# Reshaping a minibinder against a Solirubrobacter anti-sigma factor antagonist

The target, an anti-sigma factor antagonist from Solirubrobacter: MTPGLEVHVTREAGVATARVVGEVDLLTSVALNRELEIVLEGEPDWLRLDLREVIFMDTSGVAVLIKARRRALEAGCRFSVKSASPAIQRLLEITGLASLLGE

The starting 75-residue minibinder: VEEEEEEEDAEVFEELLEELEEEAEEEEKNSEKKRYFSYFLSVAKNIVREFPFNKEELSLLYEFLRSIFRRIISA

The site is largely helical. Target Thr59, Val62, Leu91, Ile94 and Thr95 surround binder Phe64, while target Ala63 and Ile66 meet other hydrophobic side chains of the binder's third helix. Target Asp58 sits in a loop facing the second helix, and target Lys67, Arg69, Arg70 and Arg90 supply positive charge.

All structures and binding effects here are predicted from computer models, not measured. Each mutant is built on, and compared with, the best design so far, called the template. Replacements are always in the binder.

## Asn46→Glu + Ile68→Leu

What is the binding outcome of Asn46→Glu + Ile68→Leu? A predicted improvement, making this mutant the template.

On the second helix, Asn46 only grazes target Leu26, whereas the longer glutamate rests against it. On the third, Leu68 brushes target Ile94, where isoleucine had no lasting contact. Binder Ile47 also reaches target Leu26, and binder Phe51 reaches target Val30, so better coverage of this hydrophobic edge may explain the gain.

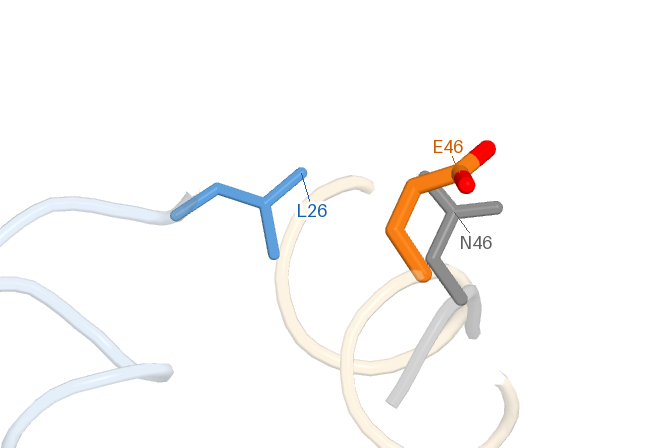
Asn46→Glu beside target Leu26, with the old side chain gray, the new one orange and target residues blue. The close-ups each come from a single predicted structure, whose polar contacts are dashed; the description keeps to bonds found in a majority of the models.

## Tyr39→Glu + Ala44→Arg

What happens when the binder carries Tyr39→Glu + Ala44→Arg? Predicted binding deteriorates sharply, and no reliable complex emerges.

Tyr39, on the second helix, lies against target Asp58 and hydrogen-bonds to it. Glutamate would confront that acid with another negative charge, while arginine at 44 may crowd target Thr59.

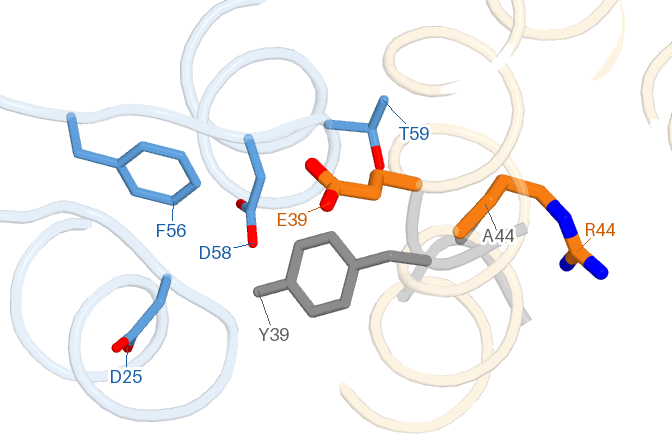
Tyr39→Glu + Ala44→Arg near target Asp58 and Thr59.

## Glu57→Leu + Phe64→Leu

Is Glu57→Leu + Phe64→Leu predicted to bind more weakly or more strongly than the template? Much more weakly, most likely, with no dependable pose.

Both positions lie on the third helix. Leucine cannot reproduce the salt bridge from Glu57 to target Lys67, and it may underfill the hydrophobic pocket around Phe64. Either loss could be responsible.

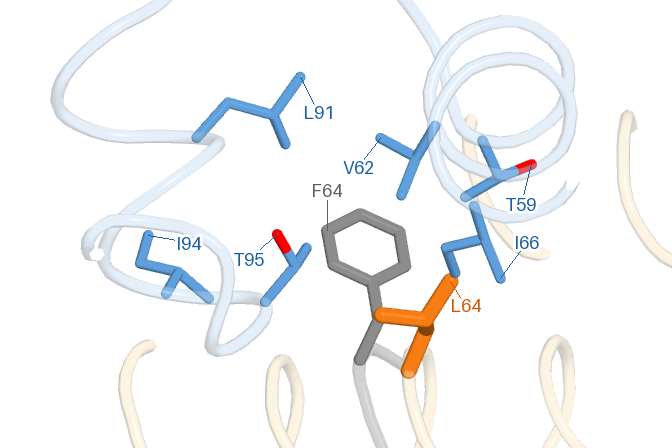
Phe64→Leu among target Thr59, Val62, Leu91, Ile94 and Thr95.

## Glu50→Asp + Phe64→Tyr + Arg71→Gln

Does Glu50→Asp + Phe64→Tyr + Arg71→Gln raise, lower or preserve binding? It is predicted to lower it greatly.

Tyr64 stays in the pocket but loses target Ile94, and its hydroxyl may be costly to bury. Gln71 removes a positive charge near target Arg90, yet only skims Ile94, which arginine leaned on. Asp50 gives up a faint contact with target Val30.

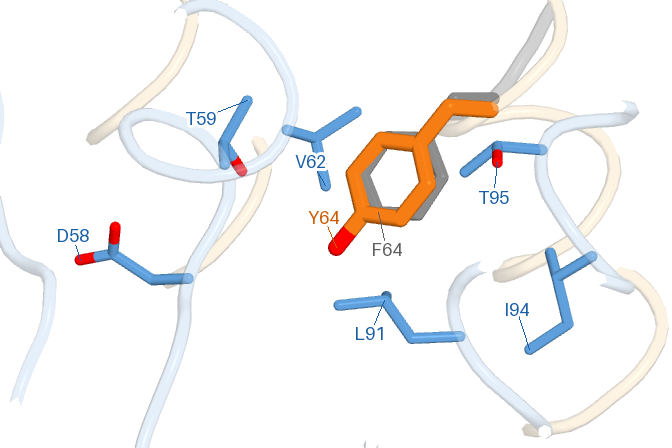
Phe64→Tyr among target Thr59, Val62, Leu91, Ile94 and Thr95.

## Phe51→Asn + Phe53→Tyr + Phe64→Leu

What comes of Phe51→Asn + Phe53→Tyr + Phe64→Leu? A large predicted reduction, without a convincing complex.

In the loop between the second and third helices, Phe51 covers target Val30, Asn33 and Lys67, and Phe53 covers target Ala63 and Lys67. Both become more polar as the pocket again loses its ring, plausibly stripping away too much hydrophobic contact.

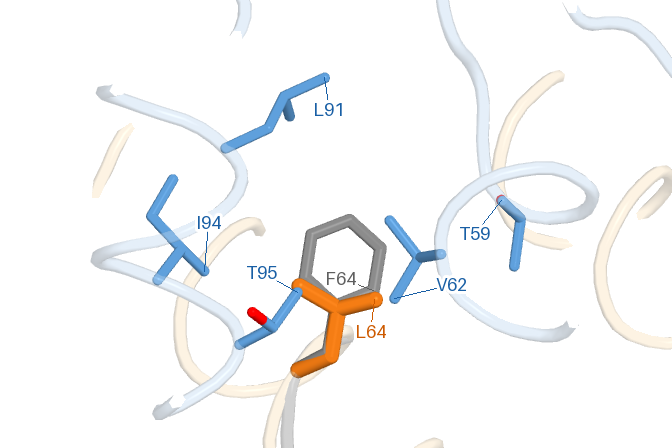
Phe64→Leu, overlaid on the template's pose, near target Val62, Leu91 and Ile94.

## Phe51→Leu + Leu60→Glu

How does binding respond to Phe51→Leu + Leu60→Glu? It is expected to improve, and the template takes both replacements.

Leu51 releases target Lys67 but holds target Val30 and Asn33. On the third helix, Glu60 keeps the old leucine's contact with target Ile66 and adds salt bridges to target Arg69 and Arg70. Glutamate seems suited to this boundary, with a carbon stem for the hydrophobic surface and a charged tip for the arginines.

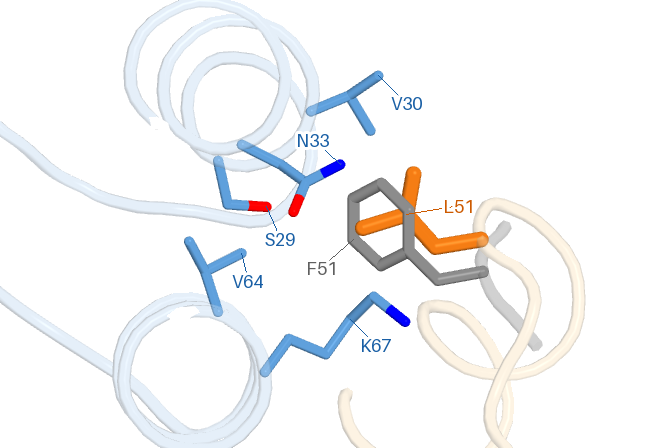
Phe51→Leu near target Val30, Asn33 and Lys67.

## Ala44→Glu + Glu46→Asp + Glu57→Lys

Is Ala44→Glu + Glu46→Asp + Glu57→Lys expected to be a weaker or stronger binder? Far weaker, most likely, as it finds no trustworthy pose.

Lys57 would turn a salt bridge with target Lys67 into repulsion. Glu44 adds bulk where alanine now touches target Thr59, and Asp46 may be too short to cover target Leu26.

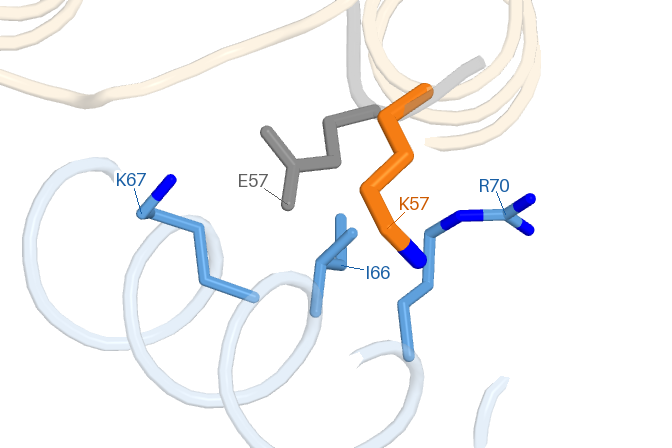
Glu57→Lys, overlaid on the template's pose, facing target Lys67 and Arg70.

## Leu51→Tyr + Phe53→Trp + Glu57→Asp

Will Leu51→Tyr + Phe53→Trp + Glu57→Asp raise, lower or preserve binding? The prediction is a steep drop.

Bigger rings bring less contact here. Tyr51 leaves target Val30 and Asn33 and merely grazes target Lys67, while Trp53 keeps target Ala63 but loses Lys67. Asp57 pairs with target Arg70 instead of Lys67, so all three positions neglect that lysine.

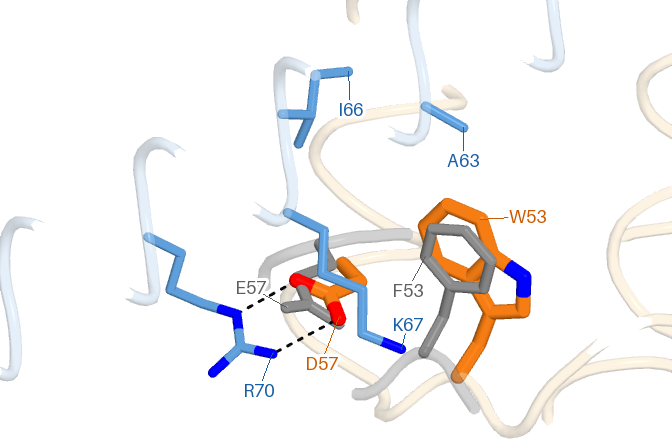
Glu57→Asp + Phe53→Trp near target Ala63, Lys67 and Arg70.

## Glu60→Leu + Leu61→Tyr

What is the outcome of Glu60→Leu + Leu61→Tyr? A reduction in predicted binding.

Tyr61 extends leucine's contacts with target Ala63 and Ile66 to Val62 and Thr59, hydrogen-bonding to the threonine's backbone. However, Leu60 forfeits the bridges to target Arg69 and Arg70, and the second helix loses packing against target Asp58. Those losses apparently outweigh the gains.

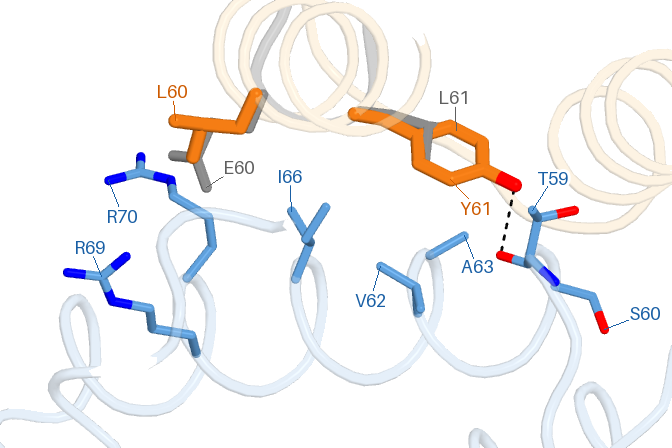
Leu61→Tyr + Glu60→Leu near target Thr59, Ile66, Arg69 and Arg70.

## Ala44→Gly + Ser67→Asn

What happens to binding with Ala44→Gly + Ser67→Asn? It is predicted to improve, so this becomes the template.

Ser67, on the third helix, only brushed target Ile94. Asparagine settles against target Thr95 and hydrogen-bonds to its backbone. Gly44 eases away from target Thr59 while binder Leu61 and Leu65 gain contact with it, suggesting that the missing methyl group allows a closer fit.

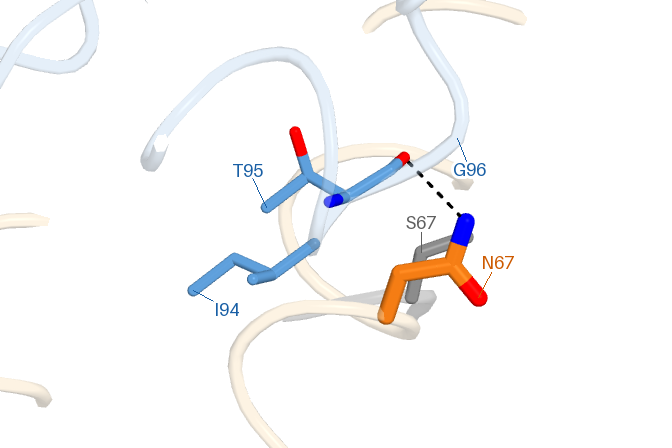
Ser67→Asn beside target Ile94, Thr95 and Gly96.

## Phe40→Lys + Pro52→Asp + Glu57→Gln

Is Phe40→Lys + Pro52→Asp + Glu57→Gln predicted to bind more weakly or more strongly? Much more weakly, most likely, with no credible pose.

Neutral Gln57 cannot form the salt bridge to target Lys67. Replacing Pro52 may loosen the loop whose backbone hydrogen-bonds to that same lysine, and Lys40 removes a second-helix ring from target Asp58 and Thr59.

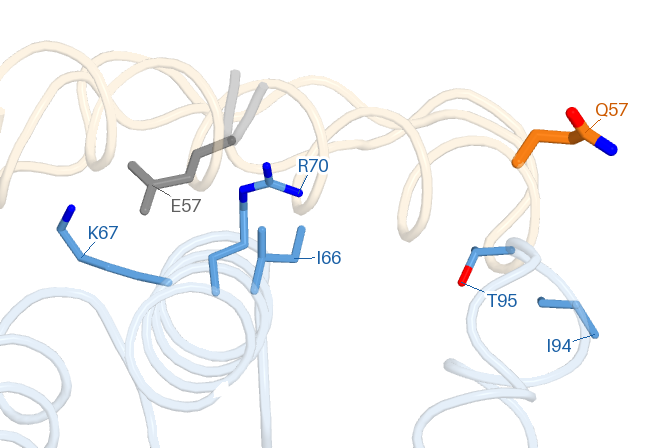
Glu57→Gln, overlaid on the template's pose, near target Ile66, Lys67 and Arg70.

## Leu41→Asn + Glu60→Asp

Does Leu41→Asn + Glu60→Asp raise, lower or preserve binding? It is expected to lower it severely, leaving the pose uncertain.

Asp60 keeps the charge but may lack the reach to span target Ile66, Arg69 and Arg70. Leu41 has no stable target contact, so any harm from asparagine might come through the binder's own fold.

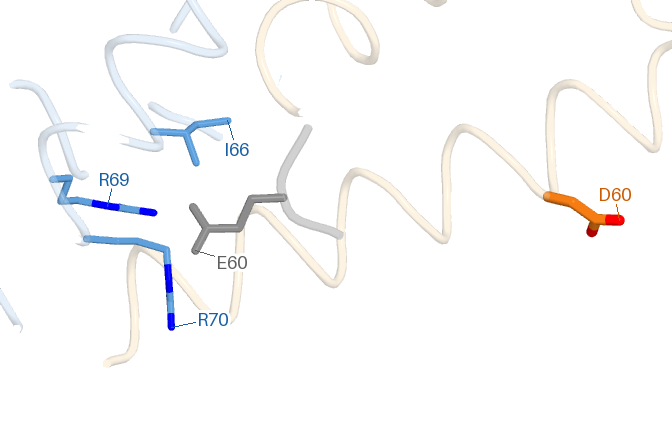
Glu60→Asp, overlaid on the template's pose, near target Ile66, Arg69 and Arg70.

## Leu41→Trp + Leu51→Glu

What results from Leu41→Trp + Leu51→Glu? A large predicted reduction.

Glu51 trades contact with target Asn33 for a salt bridge to target Lys67, but binder Glu57 loses its own bridge to that lysine, as though the acids compete. Trp41 gains only a glancing touch on target Thr59, which binder Leu65 no longer contacts.

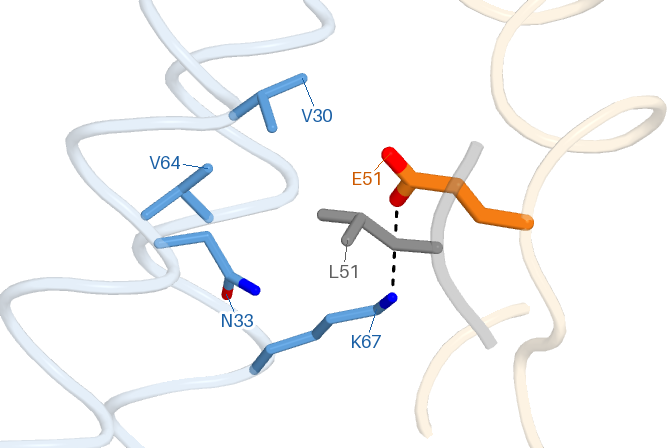
Leu51→Glu near target Asn33 and Lys67.

## Glu50→Ile + Leu51→Met + Glu57→Lys

How does binding fare with Glu50→Ile + Leu51→Met + Glu57→Lys? It is predicted to deteriorate badly, and no reliable pose appears.

Glu50 only skims target Leu26 and Val30, and methionine keeps position 51 hydrophobic. The likeliest suspect is Lys57, again bringing positive charge toward target Lys67 and Arg70, though it is never tested alone.

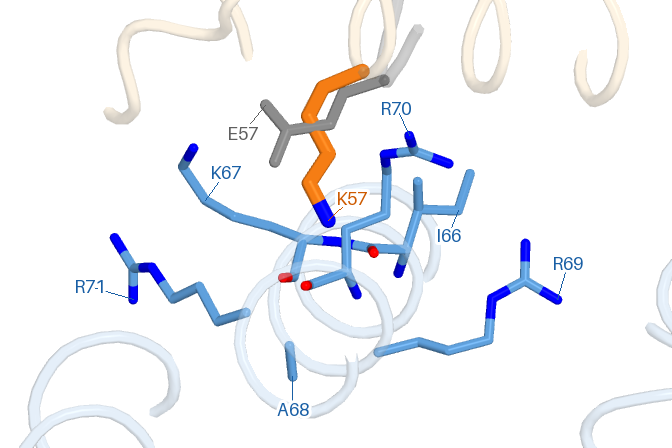
Glu57→Lys, overlaid on the template's pose, near target Lys67, Arg69 and Arg70.

## Phe40→Thr + Glu60→Ala

Is the modelled binding of Phe40→Thr + Glu60→Ala weaker or stronger than the template's? Far weaker, most likely.

Ala60 still touches target Ile66 but cannot bridge to the arginines. Short Thr40 loses target Asp58 and the backbone hydrogen bond to target Thr59, and binder Tyr39 lets go of Asp58 too. Two separate parts of the interface thus lose their polar links.

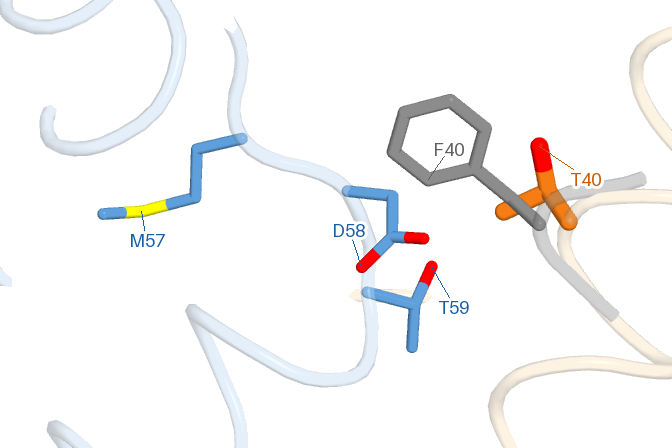
Phe40→Thr beside target Asp58 and Thr59.

## Tyr39→Asn + Glu57→Asp + Arg71→Met

Will Tyr39→Asn + Glu57→Asp + Arg71→Met raise, lower or preserve binding? It is predicted to lower it.

Asn39 abandons target Phe56 and Asp58, and Asp57 again swaps target Lys67 for Arg70. Met71 keeps contact with target Ile94 and removes the like charge near target Arg90, but any benefit seems too small to compensate.

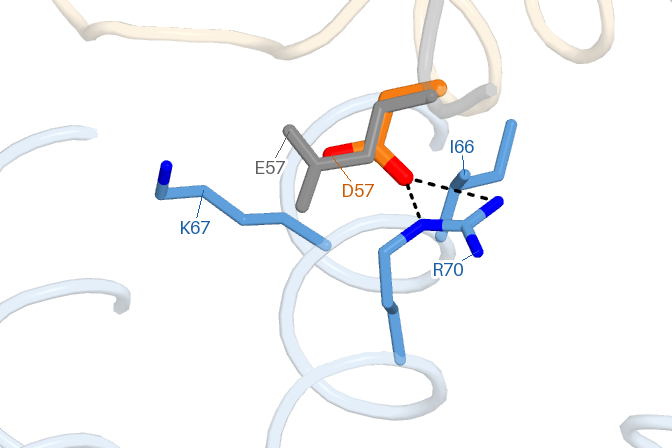
Glu57→Asp near target Ile66, Lys67 and Arg70.

## Phe40→Gln + Arg71→Tyr + Ala75→Gln

What is the binding outcome of Phe40→Gln + Arg71→Tyr + Ala75→Gln? A predicted improvement, and all three are kept.

Gln40 retains phenylalanine's contact with target Asp58 and the backbone hydrogen bond to target Thr59, and adds hydrogen bonds to that threonine's backbone and side chain. Its amide can both donate and accept at a reach that lysine and threonine may not match. Tyr71 still rests on target Ile94 and hydrogen-bonds to target Arg90 instead of repelling it. Position 75 stays clear of the target, so the contacts suggest no role for it.

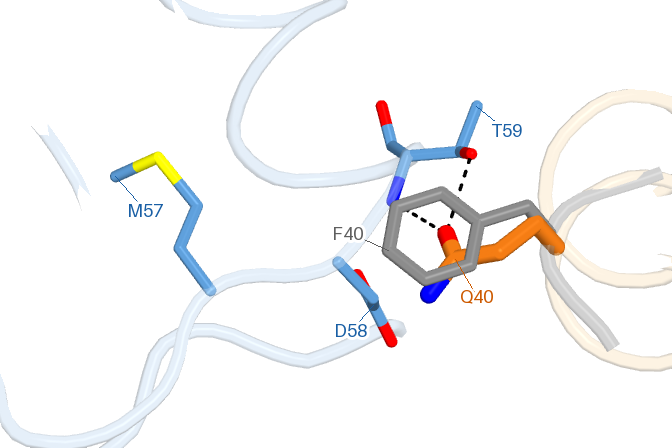
Phe40→Gln beside target Met57, Asp58 and Thr59.

## What the target wants

The last mutant is the best overall, with a confidently modelled interface and far better predicted binding than the start.

Its sequence: VEEEEEEEDAEVFEELLEELEEEAEEEEKNSEKKRYFSYQLSVGKEIVRELPFNKEELSELYEFLRNLFRYIISQ

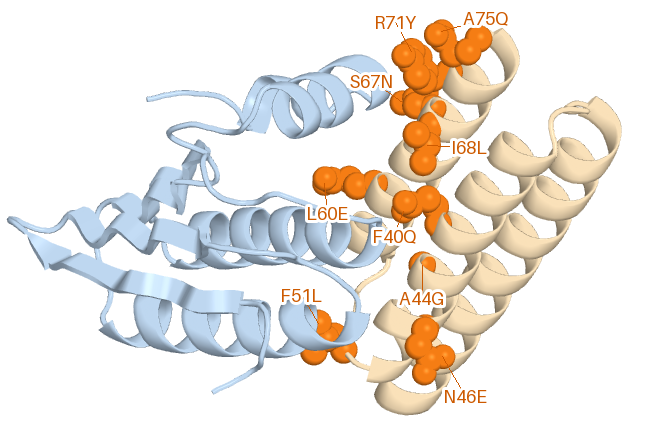
The final complex, with the target pale blue, the binder pale orange and side chains that differ from the start as orange spheres.

Because replacements always came in groups, each preference is an inference. The predictions favor a hydrophobic center, with binder Phe64 against target Val62, Leu91 and Thr95, and binder Ile47, Phe53 and Leu61 around target Ala63. Leucine suits loop position 51, and Glu46 and Leu68 extend the packing to target Leu26 and Thr95.

Along the basic edge they favor glutamates at binder 57 and 60, long enough to cross target Ile66 and pair with target Lys67 and Arg69. Elsewhere they favor neutral hydrogen-bonding side chains: binder Tyr39 for target Asp58, Gln40 for target Thr59, Asn67 for the backbone of target Thr95, and Tyr71 for target Arg90.

The predictions argue against shortening, neutralizing or reversing the acids at binder 57 and 60, and against leucine or tyrosine at 64. Large charged side chains at 44, bulkier rings in the loop and a competing acid at 51 also look best avoided.